Mutations in a minibinder designed against the bacterial transcriptional repressor CopY

Target sequence: MSRPAGEELSRRERQMMDVVYRLGRATAADVQQAIPDPPSYSAVRAILRILEEKGHLKHEQDGPRYVFLPKVSRERARRSALRQLVQTFFEGSTAQAVAALLGEPDAKLSDEEIGRLAILIAQARKEDR

Starting binder sequence: MTEKEKLKERLLKLIALYREYMDDWKDNVINGKYPSPEAALKELREINDIFLEQFEAVIKKLQ

Modelled complex:
Amino acid sequence: MSRPAGEELSRRERQMMDVVYRLGRATAADVQQAIPDPPSYSAVRAILRILEEKGHLKHEQDGPRYVFLPKVSRERARRSALRQLVQTFFEGSTAQAVAALLGEPDAKLSDEEIGRLAILIAQARKEDR
Amino acid sequence: MTEKEKLKERLLKLIALYREYMDDWKDNVINGKYPSPEAALKELREINDIFLEQFEAVIKKLQ
């Protein structure tokens, strides 16, 4: 429950979050430069402040300007997004979500990847005991 | 806090942020920071569209 129920990011908001995650820390100018066909500087600045108000970003002061950082780690944000996706489209069933991913034509796994997944599954069974 | 109370608090913070950006826009106009009146109005519309979308989203959740 890292964000309010029913709240979704707009396309521009998600685009800017992806940039901040990729750069680790970014000013509004950094974000604007990283986006194709970007909004104005003031618009980018406004959206970043709104994302902070929504609890997705925090800032540090660097002289007269803000440097924005993700408020939660990328790993935690990824887990939250996956949980929401599983809840919304697979009725909370992790097994159904994994089955759907494995059934995708583009989801072919190498032998090494299959081996890593088997290890993760074995670890999950041990921890459930 | 109730969900309604959280939405009210968010709306108030969005309003305060909007006032901050309107003050910045006015200062930029006064200080000649825009290359033309058309550029100033374009930015005003862009900022207004962002905040109006946010206000509407909060108000819909309050209903």

All structures and binding effects described here were predicted by computation, and none was measured in a laboratory.

The first variant introduced E20K and E43K into the starting binder. Glu20, on helix 1, had formed a salt bridge with target Arg49, while Glu43, on helix 2, had packed and hydrogen-bonded against target Ser42. Predicted binding was far weaker, and no reliable bound arrangement emerged. Two positive charges probably suited this arginine-bearing surface poorly, although their effects could not be separated. The starting binder remained the parent sequence, meaning the best design so far.

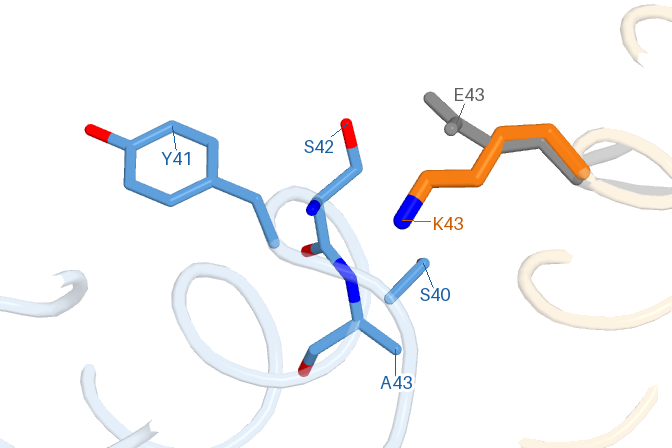
E43K is laid onto the parent pose near target Ser40, Ser42 and Ala43, with the old side chain gray, the new one orange and target residues blue. Each close-up shows one of several predicted models, with close polar atoms joined by dashes; the text goes by what most predictions agree on, which may be fewer bonds.

I47L and Q54N came next, both on helix 2. Binder Ile47 had only grazed target Ser42, and Gln54 had hydrogen-bonded to target Glu13 and Lys54 while resting on target Ile50. This variant outperformed in silico and became the parent sequence. Leu47 packed against Ser42, and the shorter Asn54 kept the Ile50 and Lys54 contacts but gave up Glu13. Elsewhere, binder Glu43 gained a hydrogen bond to target Ser40, Arg10 lost its salt bridge to target Glu7, and Tyr21 lost its bond to the backbone of target Ala46. Closer packing may have outweighed these losses, but neither mutation was tested alone.

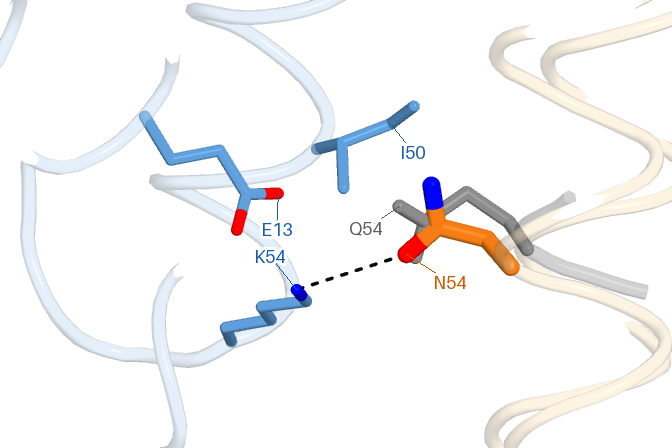
Q54N is shown with target Glu13, Ile50 and Lys54.

Another variant paired L17F with E46Y. Binder Leu17 had leaned on target Arg49, and Glu46 had hydrogen-bonded to target Ser40, including its backbone, while packing on target Ala43. The modelled interface deteriorated. Phe17 still met Arg49, but Tyr46 lay against target Arg12, Pro39 and Ile47 in a shifted pose. Among other rearrangements, binder Tyr21 came away from target Arg45, and Glu43 traded its Ser42 hydrogen bond for one to the Ser40 backbone. The two bulkier rings may have pushed the binder out of register.

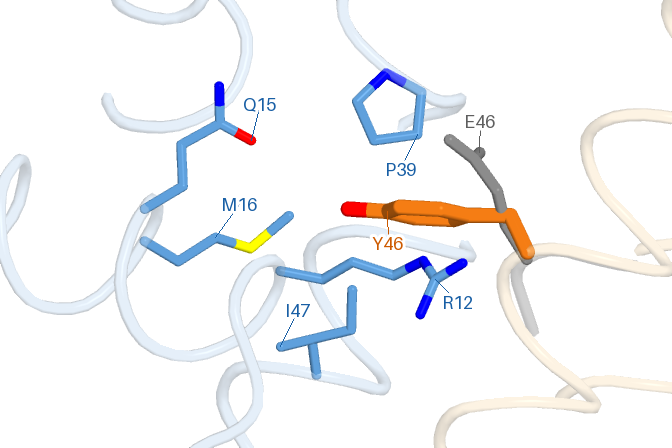
E46Y is shown near target Arg12, Pro39 and Ile47, with the old binder laid onto the new pose.

E46R changed the same Ser40-bonding glutamate on its own. The variant underperformed severely in silico, with no dependable placement on the target. A carboxylate accepts hydrogen bonds, whereas the arginine side chain donates them, so the long, positive replacement was probably a poor partner for the loop around Ser40.

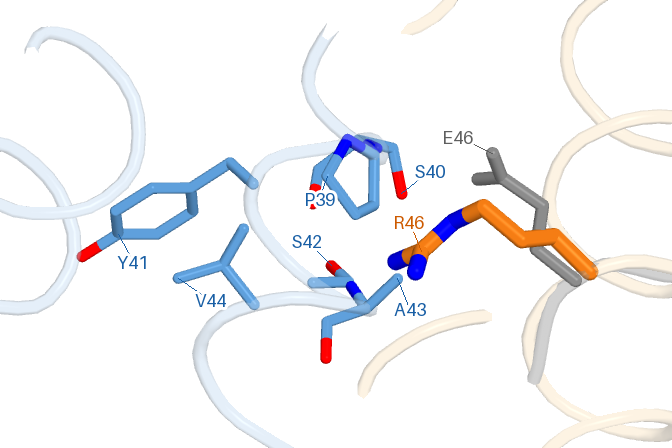
E46R is laid onto the parent pose beside target Pro39, Ser40 and Ala43.

I50W and K61T were then made together on helix 2. Binder Ile50 had nestled against target Ala43 and Ile47, while Lys61 had made no lasting contact. Predicted binding became much weaker, and the complex could not be modelled with confidence. Tryptophan crowding a site fitted to isoleucine seemed the likelier cause, though an effect of K61T could not be excluded.

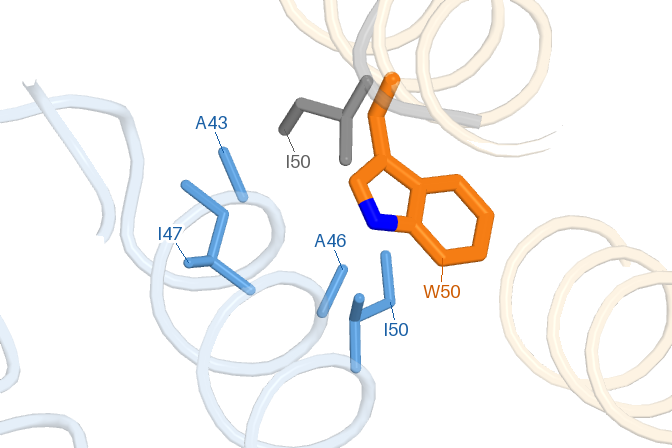
I50W is laid onto the parent pose among target Ala43, Ala46, Ile47 and Ile50.

The next variant carried L14V and Y21H on helix 1. Leu14 had packed on target Ile50, and Tyr21 had lain across target Arg45, Ala46 and Arg49, hydrogen-bonding to the Arg45 backbone. The modelled interface was about as good as before, and the parent sequence was kept. Val14 merely brushed target Glu53, and His21 retained Ala46 and Arg49 but not Arg45. Binder Arg10 regained its salt bridge to target Glu7 and packed on Glu53, which may have offset the contacts lost by the smaller side chains.

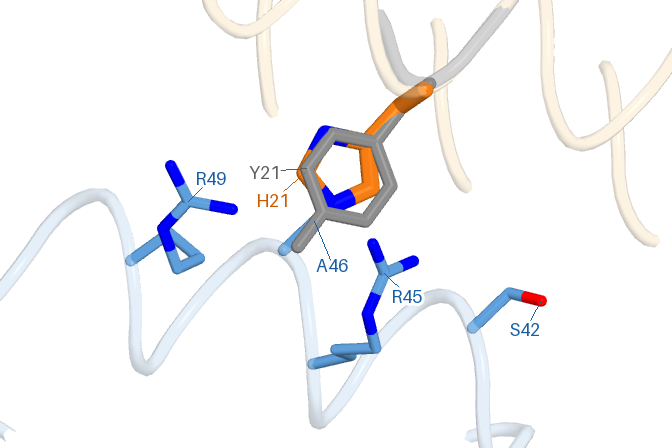
Y21H is shown with target Arg45, Ala46 and Arg49.

E53K reversed the charge of binder Glu53, a helix 2 residue that had just skimmed target Ser10. The modelled interface deteriorated sharply. Lys53 found no steady partner, binder Glu43 lost its hydrogen bond to target Ser40, and Leu17 picked up target Ile50. These small changes did not explain so large a drop. One possibility was repulsion by the arginines that follow Ser10 in the target.

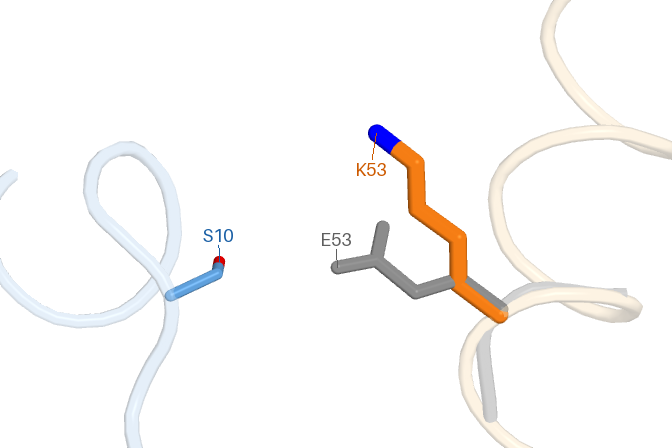
E53K is shown beside target Ser10.

Y21R replaced the binder ring spanning target Arg45, Ala46 and Arg49. This variant fell far below the parent sequence in silico and yielded no trustworthy pose. Arginine would have removed the aromatic ring and placed a positive charge between two target arginines, a plausible reason why it fared so differently from the mostly neutral histidine.

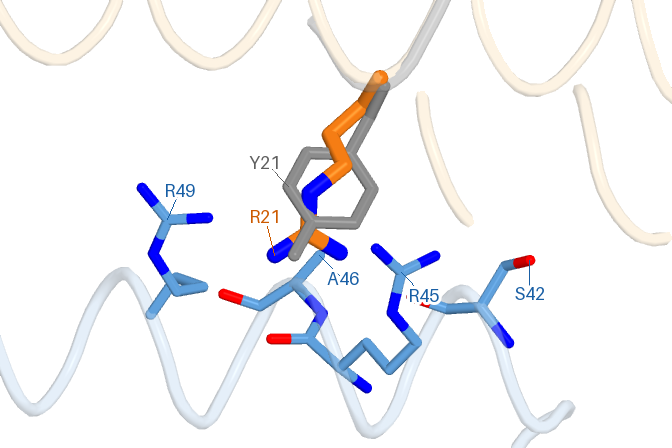
Y21R is laid onto the parent pose near target Arg45, Ala46 and Arg49.

K13G and F51E altered one residue on each binder helix. Lys13 had rested against target Glu53, and Phe51 had covered target Ala46 and Ile50. Predicted binding was far weaker, with no convincing docked structure. Glycine tends to destabilize helices, and a carboxylate is costly to bury against nonpolar side chains, so either mutation could have been responsible.

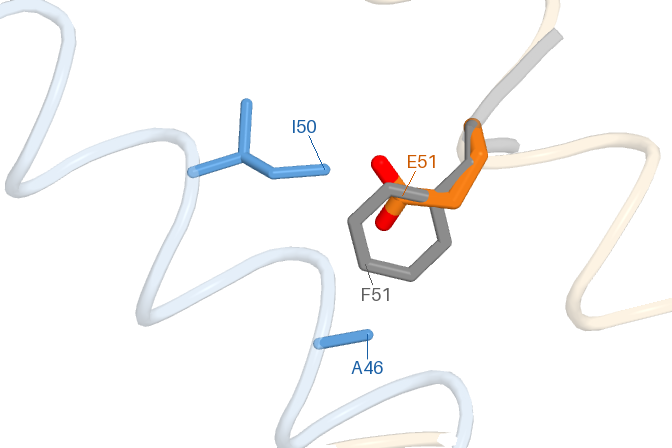
F51E is laid onto the parent pose next to target Ala46 and Ile50.

F51Y added only a hydroxyl to the binder ring that sat on target Ala46 and Ile50. The variant underperformed by a wide margin in silico, and its position on the target was uncertain. The site apparently had no room, or no hydrogen-bonding partner, for a polar group at the tip of the ring.

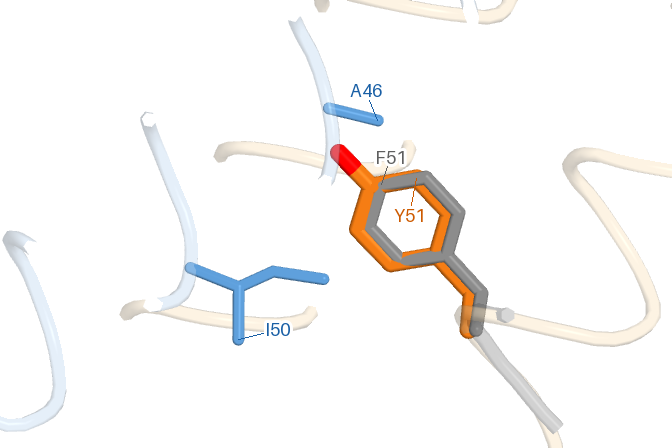
F51Y is shown with target Ala46 and Ile50.

E46D shortened the binder glutamate that reached target Ser40 and Ala43, leaving its charge intact. Weaker binding was predicted. Asp46 held no steady contact with the target, although binder Leu17 gained packing on target Ile50. Negative charge alone was evidently insufficient, and the carboxylate probably needed the full length of glutamate to reach Ser40.

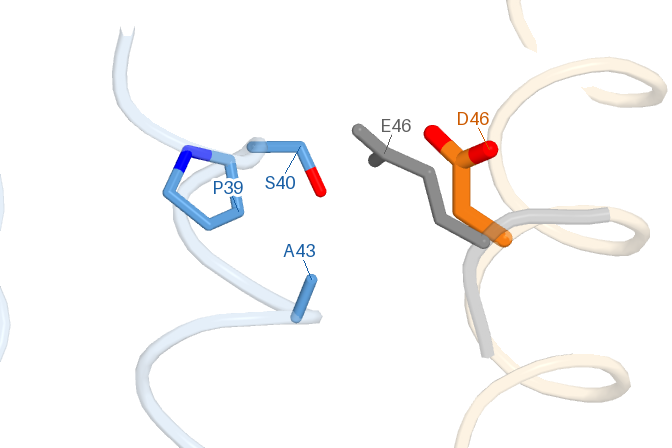
E46D is shown near target Pro39, Ser40 and Ala43.

E46A cut that side chain back to a methyl group, removing the carboxylate that had engaged target Ser40. The modelled interface again deteriorated. The alanine made no lasting contact, and new packing between binder Arg10 and target Glu53 did not compensate. Together, the variants at position 46 suggested that losing the Ser40 hydrogen bonds was costly, and that adding a long, positive side chain was costlier still.

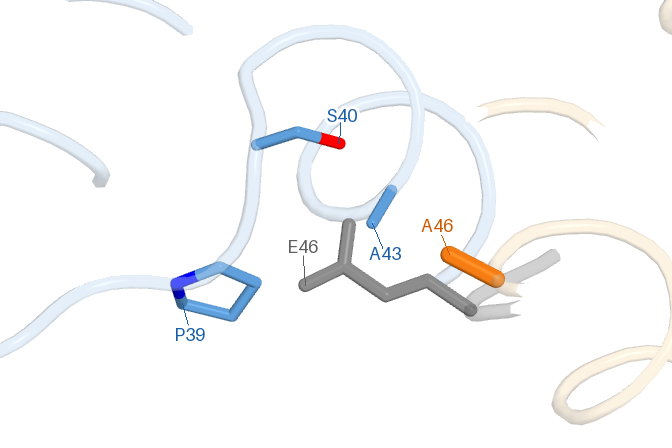
E46A is shown near target Pro39, Ser40 and Ala43.

R10M changed a helix 1 arginine that, in the parent sequence, only lightly touched target Glu53 and Lys54. Predicted binding was stronger, and the mutation was carried forward. Met10 packed on Lys54, and binder Leu17 extended its packing to target Ile50. Methionine could plausibly lie along the hydrocarbon part of the lysine without bringing a like charge close to it. The Leu17 contact had also appeared in poorer variants, so it was unlikely to be the whole explanation.

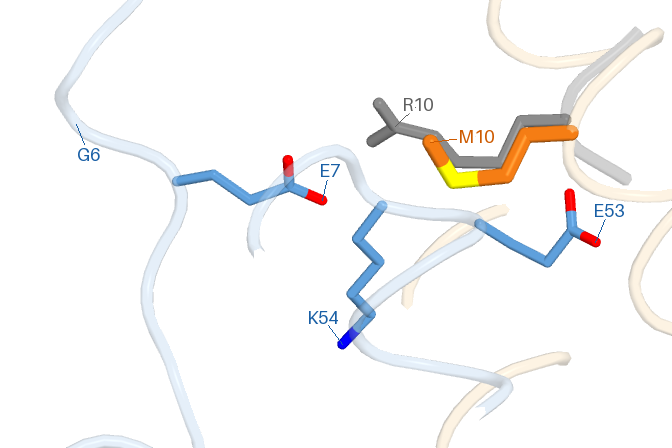
R10M is shown with target Glu7, Glu53 and Lys54.

F51V put a small, branched side chain in place of the binder ring covering target Ala46 and Ile50. The modelled interface deteriorated greatly, leaving no credible bound pose. Valine was nonpolar but probably too short to fill the space, and it is also less favorable in a helix. Taken with the tyrosine and glutamate variants, this suggested that position 51 needed both the size and the nonpolar character of phenylalanine.

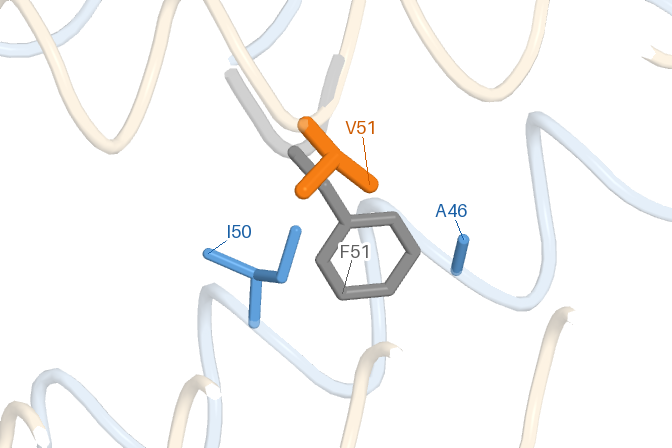
F51V is laid onto the parent pose beside target Ala46 and Ile50.

Y21F removed the hydroxyl from binder Tyr21, which had hydrogen-bonded to the backbone of target Arg45 and packed on Arg45, Ala46 and Arg49. The variant outperformed in silico and became the new parent sequence. Phe21 lost the hydrogen bond but kept all of the packing. The ring therefore seemed to be the useful part, and the hydrogen bond may not have repaid the cost of stripping water from the hydroxyl.

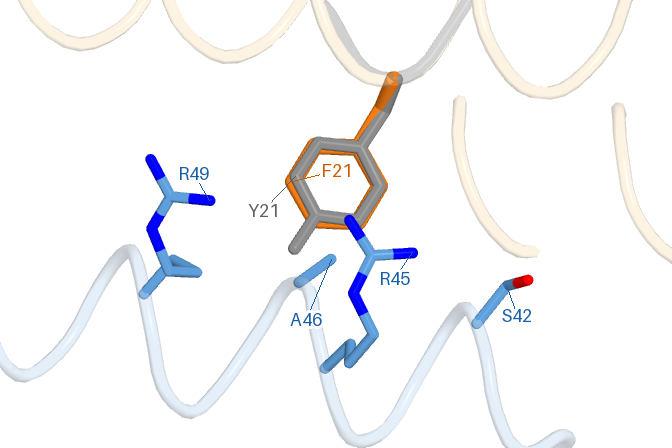
Y21F is shown with target Arg45, Ala46 and Arg49.

E56Q neutralized a helix 2 glutamate that had no steady contact with the target. Predicted binding was essentially unchanged, and the mutation was not kept. Gln56 also stayed clear of the target, consistent with a position where this charge mattered little.

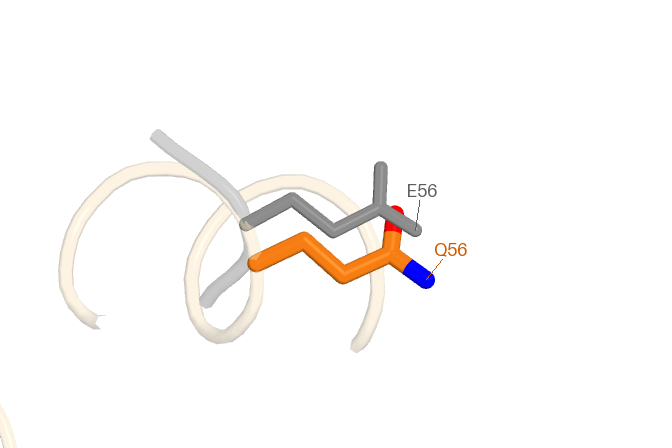
E56Q is shown with no target residue close enough to be drawn.

K13R exchanged one positive side chain for another where binder Lys13 had packed on target Glu53. The variant performed on a par with the parent sequence in silico and was set aside. Arg13 kept the packing and added a salt bridge to Glu53 and a hydrogen bond to its backbone. Such bonds compete with water at the rim of an interface, which may explain why they brought no clear gain.

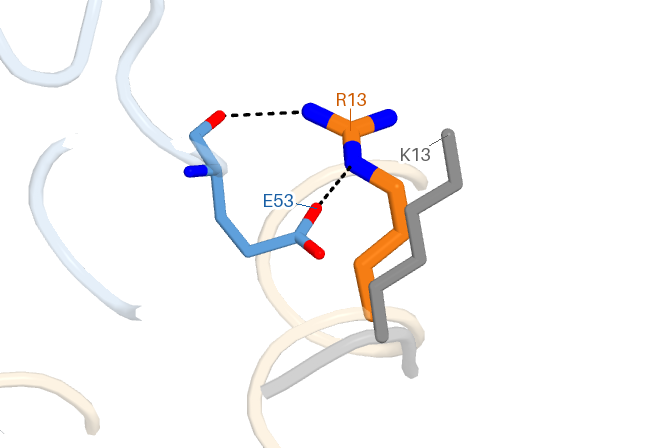
K13R is shown with target Glu53.

K13R was also combined with P35K, changing both the lysine resting on target Glu53 and a binder loop proline that had no lasting target contact. The modelled interface was again about level, so the parent sequence stood. Arg13 made the same bonds to Glu53, and Lys35 remained uninvolved, suggesting that the loop tolerated this substitution.

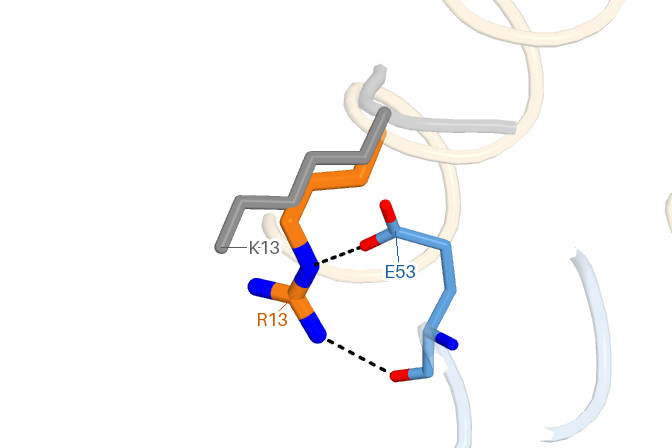
K13R, in the variant that also carried P35K, is shown with target Glu53.

The best design overall carried R10M, Y21F, I47L and Q54N. It far outperformed the starting binder in silico, and its interface was predicted with confidence.

Final binder sequence: MTEKEKLKEMLLKLIALYREFMDDWKDNVINGKYPSPEAALKELRELNDIFLENFEAVIKKLQ

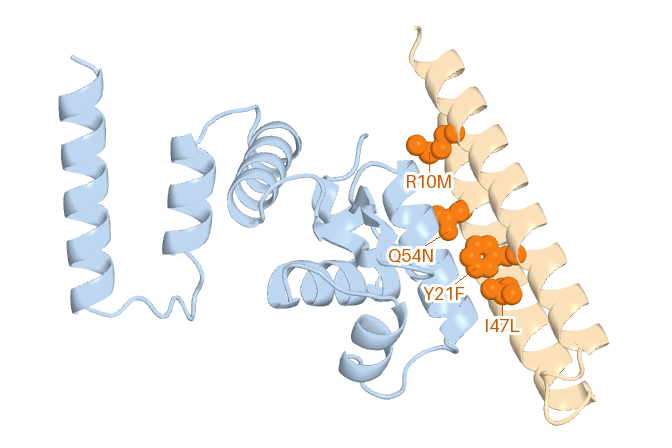
The final complex is shown with the target in pale blue, the binder in pale orange and the side chains that differ from the start as orange spheres.

The predictions favored a binder that covered the target helix running from Ser42 to Lys54 with closely fitted nonpolar side chains. Phenylalanine was preferred at binder position 51, over target Ala46 and Ile50, and at position 21, across target Arg45, Ala46 and Arg49. Binder Leu14, Leu17 and Ile50 completed this patch, and methionine at position 10 suited target Lys54. Leu47 on target Ser42 and Asn54 on target Ile50 and Lys54 were favored as a pair.

Around that patch, the predictions favored acidic binder residues. Position 46 needed glutamate, with the reach to hydrogen-bond to target Ser40, and Glu53 was much preferred to lysine. Glu20 and Asp24 paired with target Arg49 and Arg45, and Glu43 bonded to target Ser42, although these were not tested individually. Lysine and arginine served equally at position 13, facing target Glu53. The changes to avoid were positive charges at binder positions 21, 46 and 53 or at 20 and 43 together, a polar or smaller side chain at 51, and probably extra bulk at 50.